Q: What are the target and the starting design?

A: The target is a DUF5678 domain-containing protein from the Patescibacteria group, possibly just one domain of it, and the binder is a 94-residue minibinder. All structures and binding effects here are computed, not measured.

Target: MKTSHLSSEQQTLLNNWEKYRGAIVMIVGSKIFATKKAAKVPELVKQIEEKFKRRPLITFIPKEGTLILIG

Starting design: MKKMSVEEFEEYLEEEAKKLKSKKEAKEFLRKNRERYEEVARELGVPAGSEEFEPPPFMDSSGKSSLELAVNFDKKTGKWEAQLAYMPPPKKLQ

In silico complex, binder last:
Amino acid sequence: MKTSHLSSEQQTLLNNWEKYRGAIVMIVGSKIFATKKAAKVPELVKQIEEKFKRRPLITFIPKEGTLILIG
Amino acid sequence: MKKMSVEEFEEYLEEEAKKLKSKKEAKEFLRKNRERYEEVARELGVPAGSEEFEPPPFMDSSGKSSLELAVNFDKKTGKWEAQLAYMPPPKKLQ
């Protein structure tokens, strides 16, 4: 599904959704950084913010059928 | 044991998920690991998400994230997988 109202980061996310299933992605403009380890995210975000001067879009891209239960 | 690093906890989740045999066991696994997952969220400086949330494939991104504990059945391997995930909060909590 595509809409013309998506931000640049949201468009990048949708265009690359299948490639990054199962990973946490951090997106600035058209650039994607990815990891499967939550422990690495705080430092990566800090590095991205220092380099690009803005906060990345951060999200996990689930595989089909993923259950997310909080506690 | 109570001092597992976040990386060690992620490894523990990965290995223990392979032992799960059913969706019922997967849900119980999530509940059994609630305390450590909440501690890990604090250590990472992000809020823990809400209970019993099943997000859609596309999430409304507001620029905020929460830490979630996620589990899925991988049809290719026939094994359950578990991991920590950064996700936007559920819409009910926004």
């Amino acid at each position: 599904m595509k809409t013309s109202h998506l931000s640049s980061e949201q468009q990048t996310l949708l265009n690359n959704w299948e490639k990054y299933r199962g990973a946490i992605v951090m997106i600035v403009g058209s650039k994607i950084f990815a990891t499967k380890k939550a422990a690495k995210v705080p430092e990566l975000v800090k590095q991205i913010e220092e380099k690009f001067k803005r906060r990345p879009l951060i999200t996990f891209i689930p595989k089909e059928g993923t259950l997310i239960l909080i506690g | 044991m109570k001092k597992m690093s976040v990386e060690e906890f992620e490894e523990y989740l990965e290995e223990e998920a392979k032992k799960l045999k059913s969706k019922k066991e997967a849900k119980e696994f999530l509940r059994k690991n609630r305390e450590r997952y909440e501690e890990v969220a604090r250590e990472l400086g992000v809020p823990a998400g809400s209970e019993e949330f099943e997000p859609p494939p596309f999430m409304d991104s507001s620029g905020k994230s929460s830490l979630e504990l996620a589990v899925n059945f991988d049809k290719k391997t026939g094994k359950w997988e578990a991991q920590l995930a950064y996700m936007p909060p559920p819409k009910k909590l926004q």

Q: How does the binder sit?

A: On its first helix, E10 hydrogen-bonds to the backbone of target A38 and A39, and E14 forms a salt bridge with target K37. Its second strand pairs with target L67 and L69. Its third strand lies against target F60, with Y86 reaching target I24, A38, V41 and I58.

Q: What is your verdict on S50->I + Q83->E: a help, a hindrance, or neither for binding?

A: A predicted hindrance. In the parent, the best design so far, loop residue S50 grazes target I70, while Q83 on the third strand rests on target F60 and hydrogen-bonds to the backbone of G22. The variant has no reliable placement. Glutamate cannot donate a hydrogen bond as glutamine can, which may matter, but the mutations are not separated.

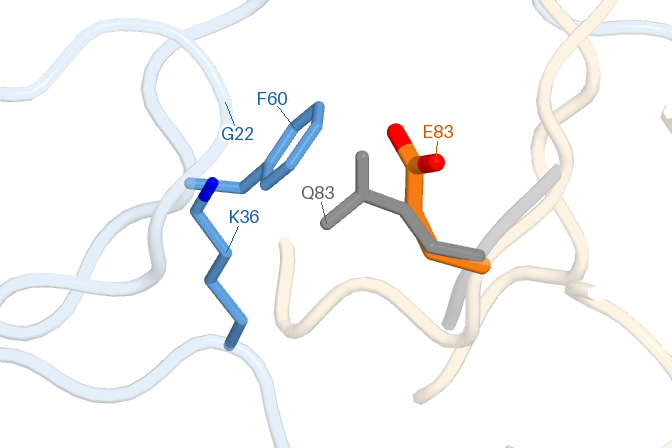
Binder Q83->E near target G22, K36 and F60, with the old side chain gray, the new one orange and target residues blue. These views use one predicted model apiece and draw its polar contacts as dashes; the text goes by what most predictions agree on, which may be fewer bonds.

Q: Would E10->Y + P55->L hurt how the binder sticks?

A: Yes, it's predicted to hurt, leaving the docking uncertain. Tyrosine removes the carboxylate with which E10 meets the backbone of target A38 and A39, a plausible cost. P55 has no consistent target contact here, though replacing it could loosen its loop.

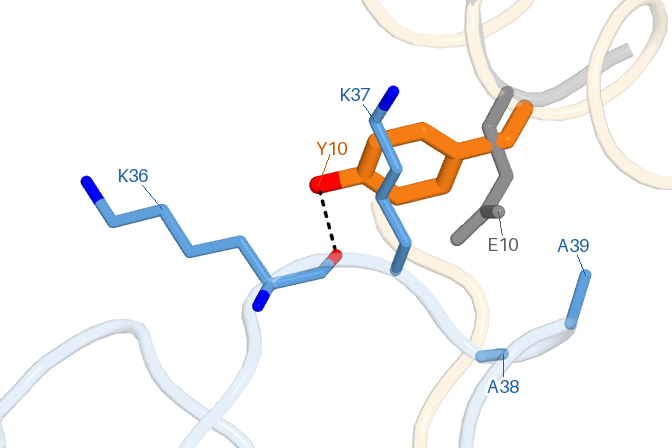
Binder E10->Y beside target K36, K37, A38 and A39.

Q: Is L69->P + Y86->W an improvement over the parent?

A: No, it's a predicted step backward, with no trustworthy pose. Binder L69 pairs backbone to backbone with target L69, and proline lacks the amide hydrogen that strand pairing uses. Tryptophan also adds bulk where Y86 meets target I24, A38, V41 and I58. Either could be responsible.

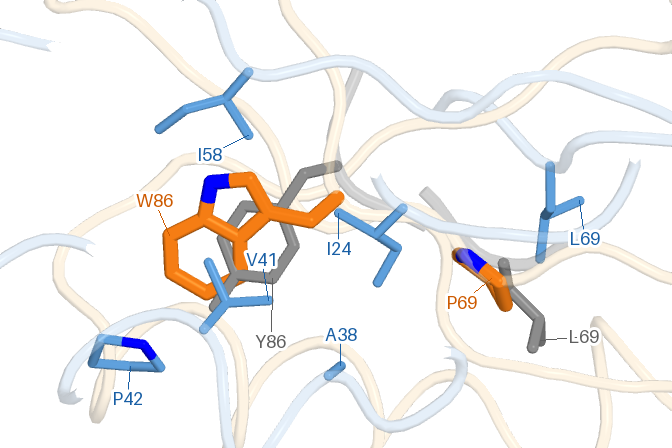
Binder Y86->W and L69->P with target I24, A38, V41, P42, I58 and L69.

Q: Could F53->Y + E81->L weaken the interaction?

A: Unlikely; predicted binding stays similar. On the first strand, F53 brushes target I68, and tyrosine brushes I70 instead. On the third, leucine gives up E81's salt bridge with target K63 and only skims that lysine. The bridge seems dispensable, unless the tyrosine offsets its loss. The parent stays.

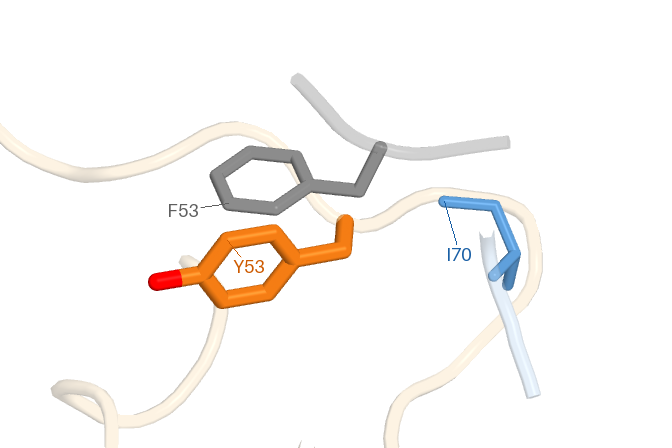
Binder F53->Y near target I70, with the old binder laid onto the new pose.

Q: Does E10->W alone help, hinder, or neither?

A: It's expected to hinder, and the binder no longer settles convincingly. E10 lies against target K37 and A38 and bonds to the backbone at the start of a target helix. Exposed amide groups at such sites suit a carboxylate, which an indole probably cannot replace.

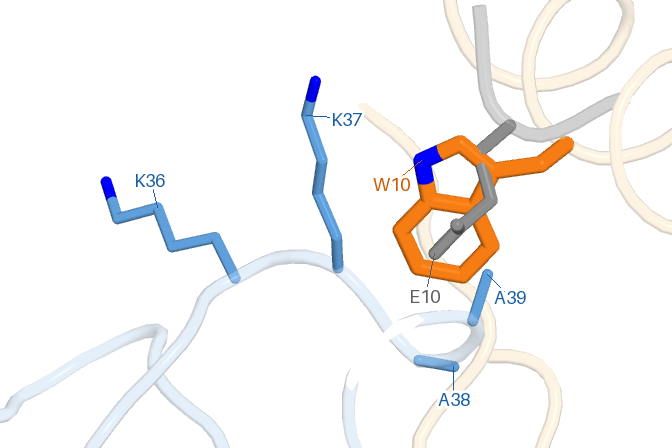
Binder E10->W beside target K36, K37, A38 and A39.

Q: Would L84->M + Y86->L hurt binding?

A: Yes, the prediction is for weaker binding, with no dependable pose. Both third-strand residues touch target A38 in the parent, and Y86 also hydrogen-bonds to the backbone of A38 and F60. The replacements stay hydrophobic, so that property alone appears insufficient, though neither can be blamed individually.

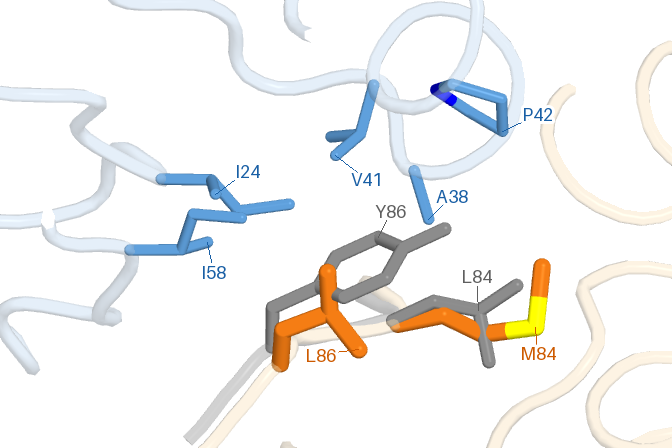
Binder Y86->L and L84->M with target I24, A38, V41, P42 and I58.

Q: Does N72->S improve on the parent?

A: No, it's predicted to be on par. N72, on the second strand, lies against target T66, whereas serine touches I68 as the pose shifts. Binder V71 switches its backbone pairing from target L67 to L69, displacing binder L69. The strand can apparently slide without a net gain, and the mutation is not kept.

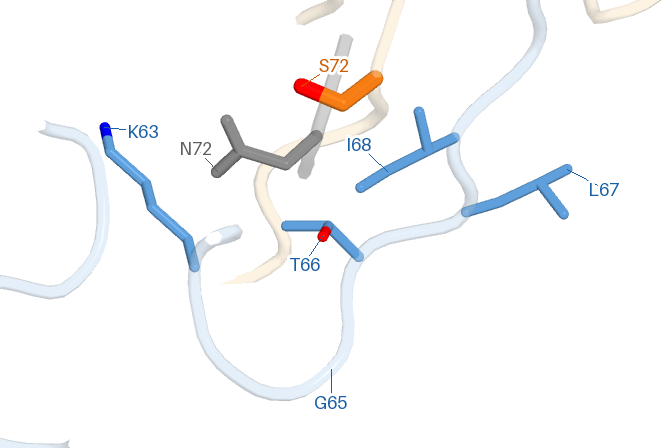
Binder N72->S with target K63, G65, T66, L67 and I68.

Q: Could E52->W + L84->Y weaken the interaction?

A: Yes, it likely does, and the modelled placement becomes unreliable. E52 on the first strand only grazes target I70, while L84 sits against target A38. Both become large aromatics, so crowding is possible at either site.

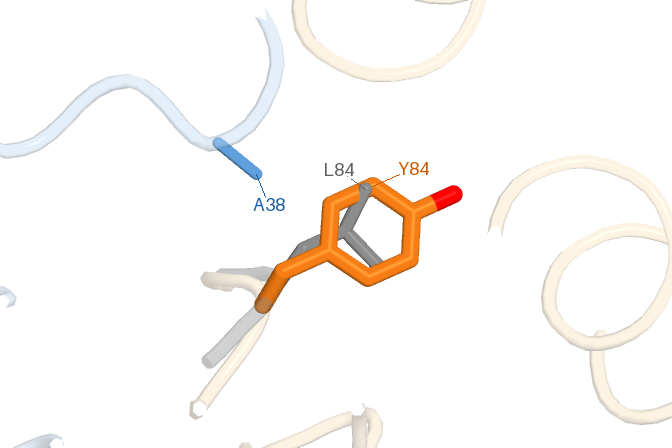
Binder L84->Y beside target A38.

Q: What is the verdict on E54->K + L84->Y?

A: A predicted hindrance, again without a credible pose. Loop residue E54 has no lasting target contact in this parent. L84->Y is common to both setbacks, suggesting that tyrosine fits poorly by target A38, although it is never tested alone.

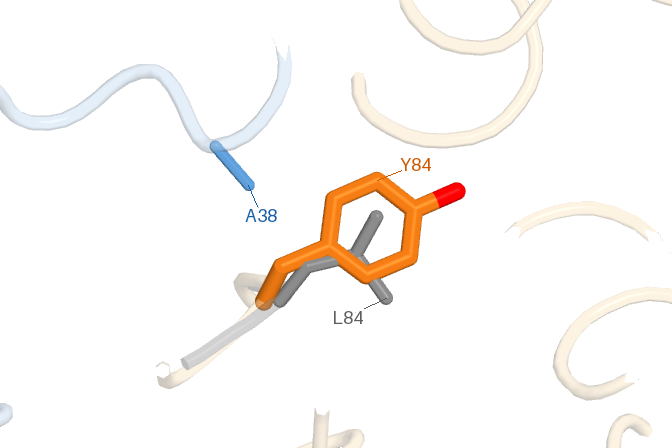
Binder L84->Y next to target A38.

Q: Would Y86->I hurt how the binder sticks?

A: No, it's predicted to help greatly, and this becomes the parent. Isoleucine keeps contact with target A38 and V41 but gives up tyrosine's hydrogen bonds and its reach to I24 and I58. Binder L84 also leaves target A38, while binder L30 gains target I70 and G71, and binder E52 gains target L69.

The local losses don't explain the gain. Isoleucine's branching near the backbone favors strands, and its compact shape may let the binder settle better elsewhere. Leucine lacks that branching, though its earlier trial includes another mutation.

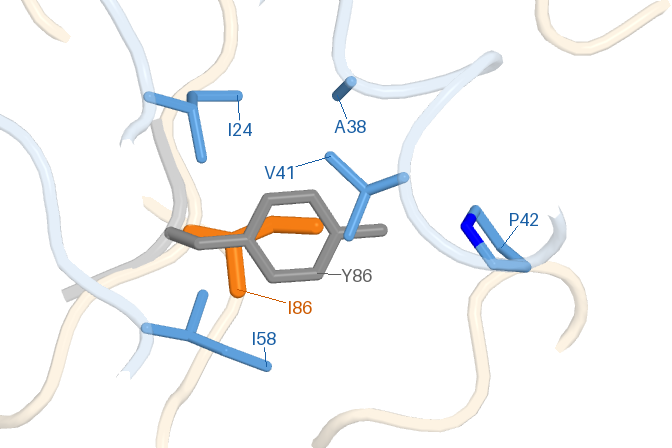
Binder Y86->I with target I24, A38, V41, P42 and I58.

Q: Is S50->P + M59->E an improvement over this parent?

A: No, the prediction is a step backward. Proline skims target I70 just as serine does. Loop residue M59 lightly touches target L13, W17 and T59, and glutamate holds none of them. Some contacts appear elsewhere, but binder K27, L30 and E54 lose target L69, G71 and L67, respectively. Which mutation drives this is unclear.

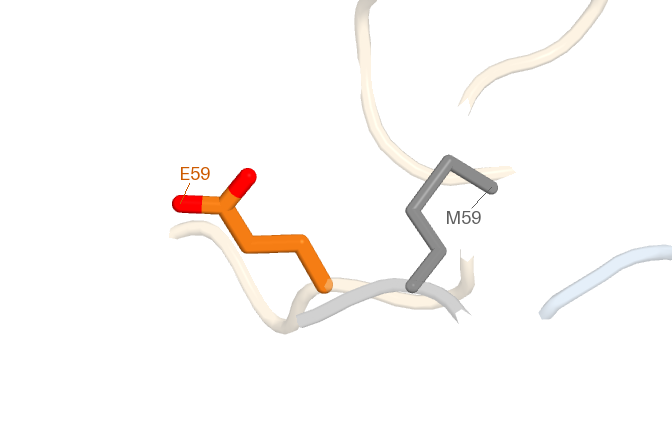
Binder M59->E, with the old binder laid onto the new pose and no target residue close enough to draw.

Q: Could P55->L by itself weaken the interaction?

A: Yes, it's expected to weaken it sharply. In the current parent, P55 nestles against target P62, T66 and I68, and leucine retains only P62. Neighboring E54 loses target L67, and binder L30 loses target I70 and G71. Proline's ring probably both fits this spot and holds the loop in shape.

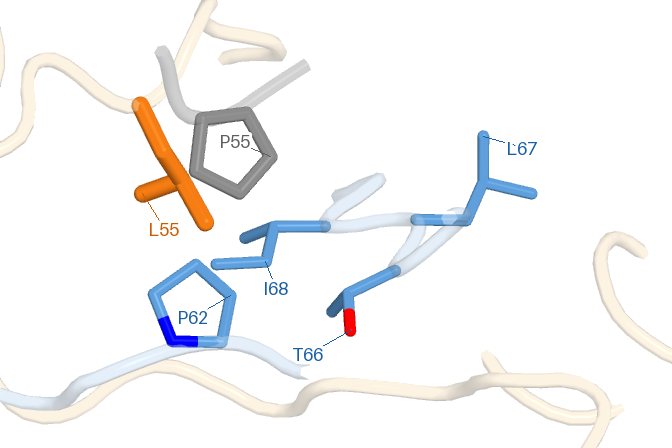
Binder P55->L with target P62, T66, L67 and I68.

Q: Is E10->K + I86->G a help, a hindrance, or neither?

A: A large predicted hindrance, with no clear docking. Lysine puts positive charge beside target K37 and cannot accept hydrogen bonds from the backbone of A38 and A39. Glycine removes the side chain covering target A38 and V41 and suits strands poorly. Both may contribute.

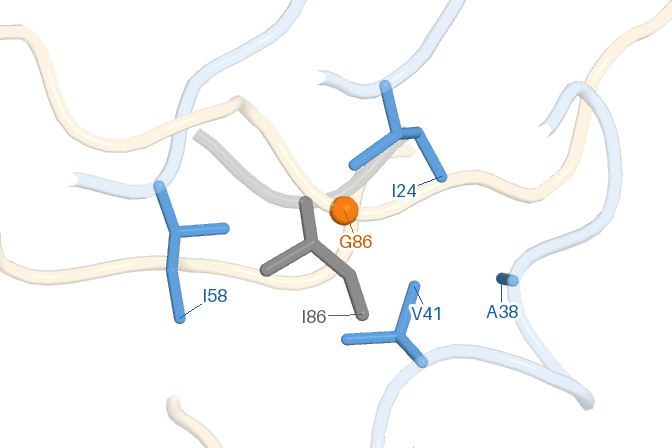
Binder I86->G with target I24, A38, V41 and I58, the variant laid onto the earlier design's pose.

Q: Would F53->Y + E68->A hurt binding?

A: No, it should help a great deal by prediction, and both mutations are carried forward. Y53 keeps phenylalanine's backbone pairing and packing with target I68 and adds I70. On the second strand, E68 lies against target I68, while alanine touches I70. The second helix rearranges its contacts too, with binder Y37 gaining a hydrogen bond to the backbone of target L69.

Removing a charge from this hydrophobic stretch may help, as may making room for the tyrosine. The earlier neutral trial with F53->Y has a different parent and partner, so neither mutation gets sole credit.

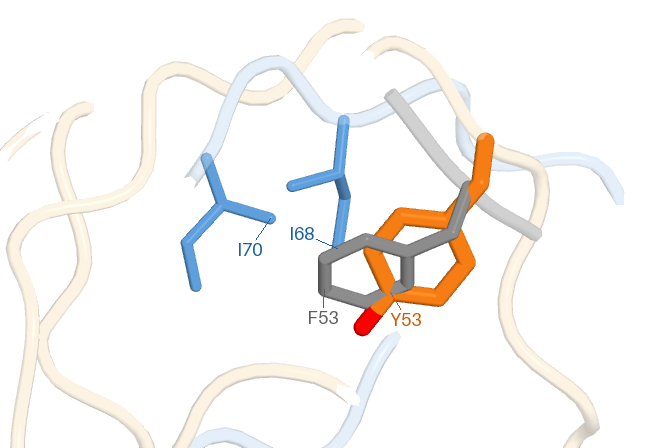
Binder F53->Y with target I68 and I70.

Q: Does E7->K + E10->W improve on the new parent?

A: No, it's a large predicted step backward, and the pose becomes doubtful. E7 on the first helix only brushes target A39, but lysine there adds positive charge near a lysine-rich stretch. E10->W again removes the carboxylate facing target A38 and A39, a mutation already unfavorable alone.

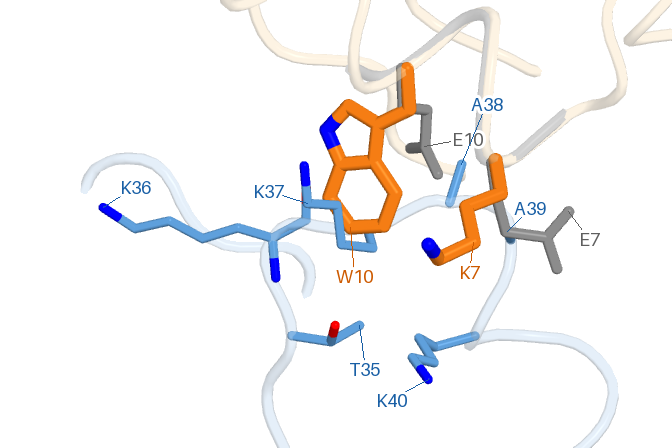
Binder E10->W and E7->K with target T35, K36, K37, A38, A39 and K40, the variant laid onto the earlier design's pose.

Q: Could M59->E + D60->I weaken the interaction?

A: Unlikely; it's predicted to strengthen it, and both mutations are kept. Position 59 trades a faint contact with target L13 for one with W17. D60 hardly reaches target Q10, whereas isoleucine packs against it. In the same loop, P57 gains a backbone hydrogen bond to target R21, while S61 loses target L57. Isoleucine may suit the target helix better than aspartate, but the pair is not separated, and M59->E also appears in an earlier setback.

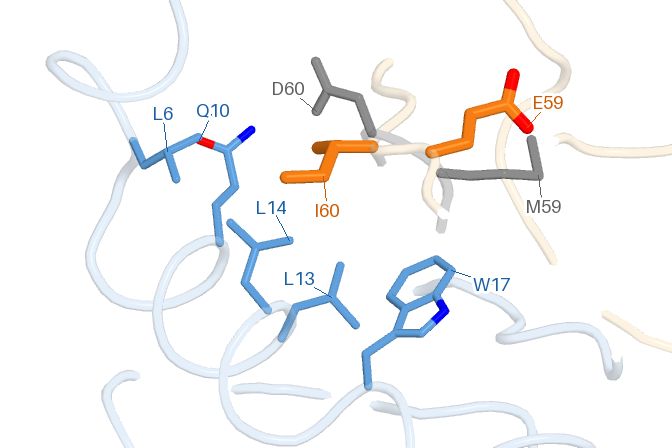
Binder D60->I and M59->E with target L6, Q10, L13, L14 and W17.

Q: Which design is best overall?

A: That one, combining F53->Y + M59->E + D60->I + E68->A + Y86->I. It is predicted to bind far better than the start, with a confidently modelled interface.

Final design: MKKMSVEEFEEYLEEEAKKLKSKKEAKEFLRKNRERYEEVARELGVPAGSEEYEPPPFEISSGKSSLALAVNFDKKTGKWEAQLAIMPPPKKLQ

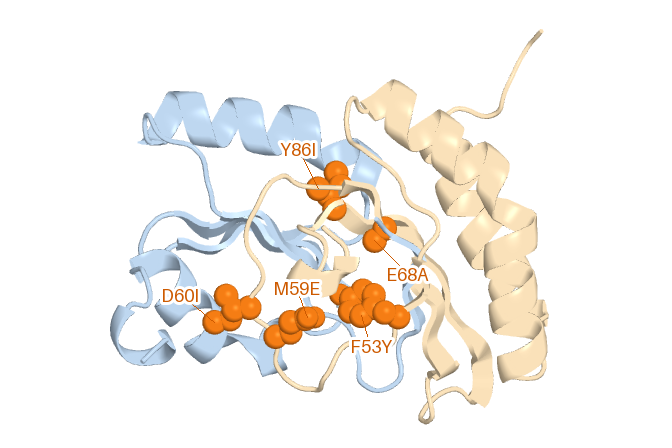
The final complex, with the target pale blue, the binder pale orange and side chains that differ from the start as orange spheres.

Q: What does this target want from a binder?

A: The predictions favor backbone pairing along target L67 to I70, supplied by binder E51, Y53, L69 and V71, with largely uncharged packing around it, including tyrosine at 53 together with alanine at 68. They favor proline at binder 55 against target P62 and I68, compact isoleucine at 86 against target A38 and V41, and glutamate at 10 facing the backbone of target A38 and A39. The best design also keeps Q83 by target G22 and F60, and places I60 against target Q10.

The clearest things to avoid are tryptophan at binder 10 and leucine at 55. Combined mutations also caution against tyrosine or lysine at 10, tyrosine at 84, proline at 69, and glycine, leucine or tryptophan at 86.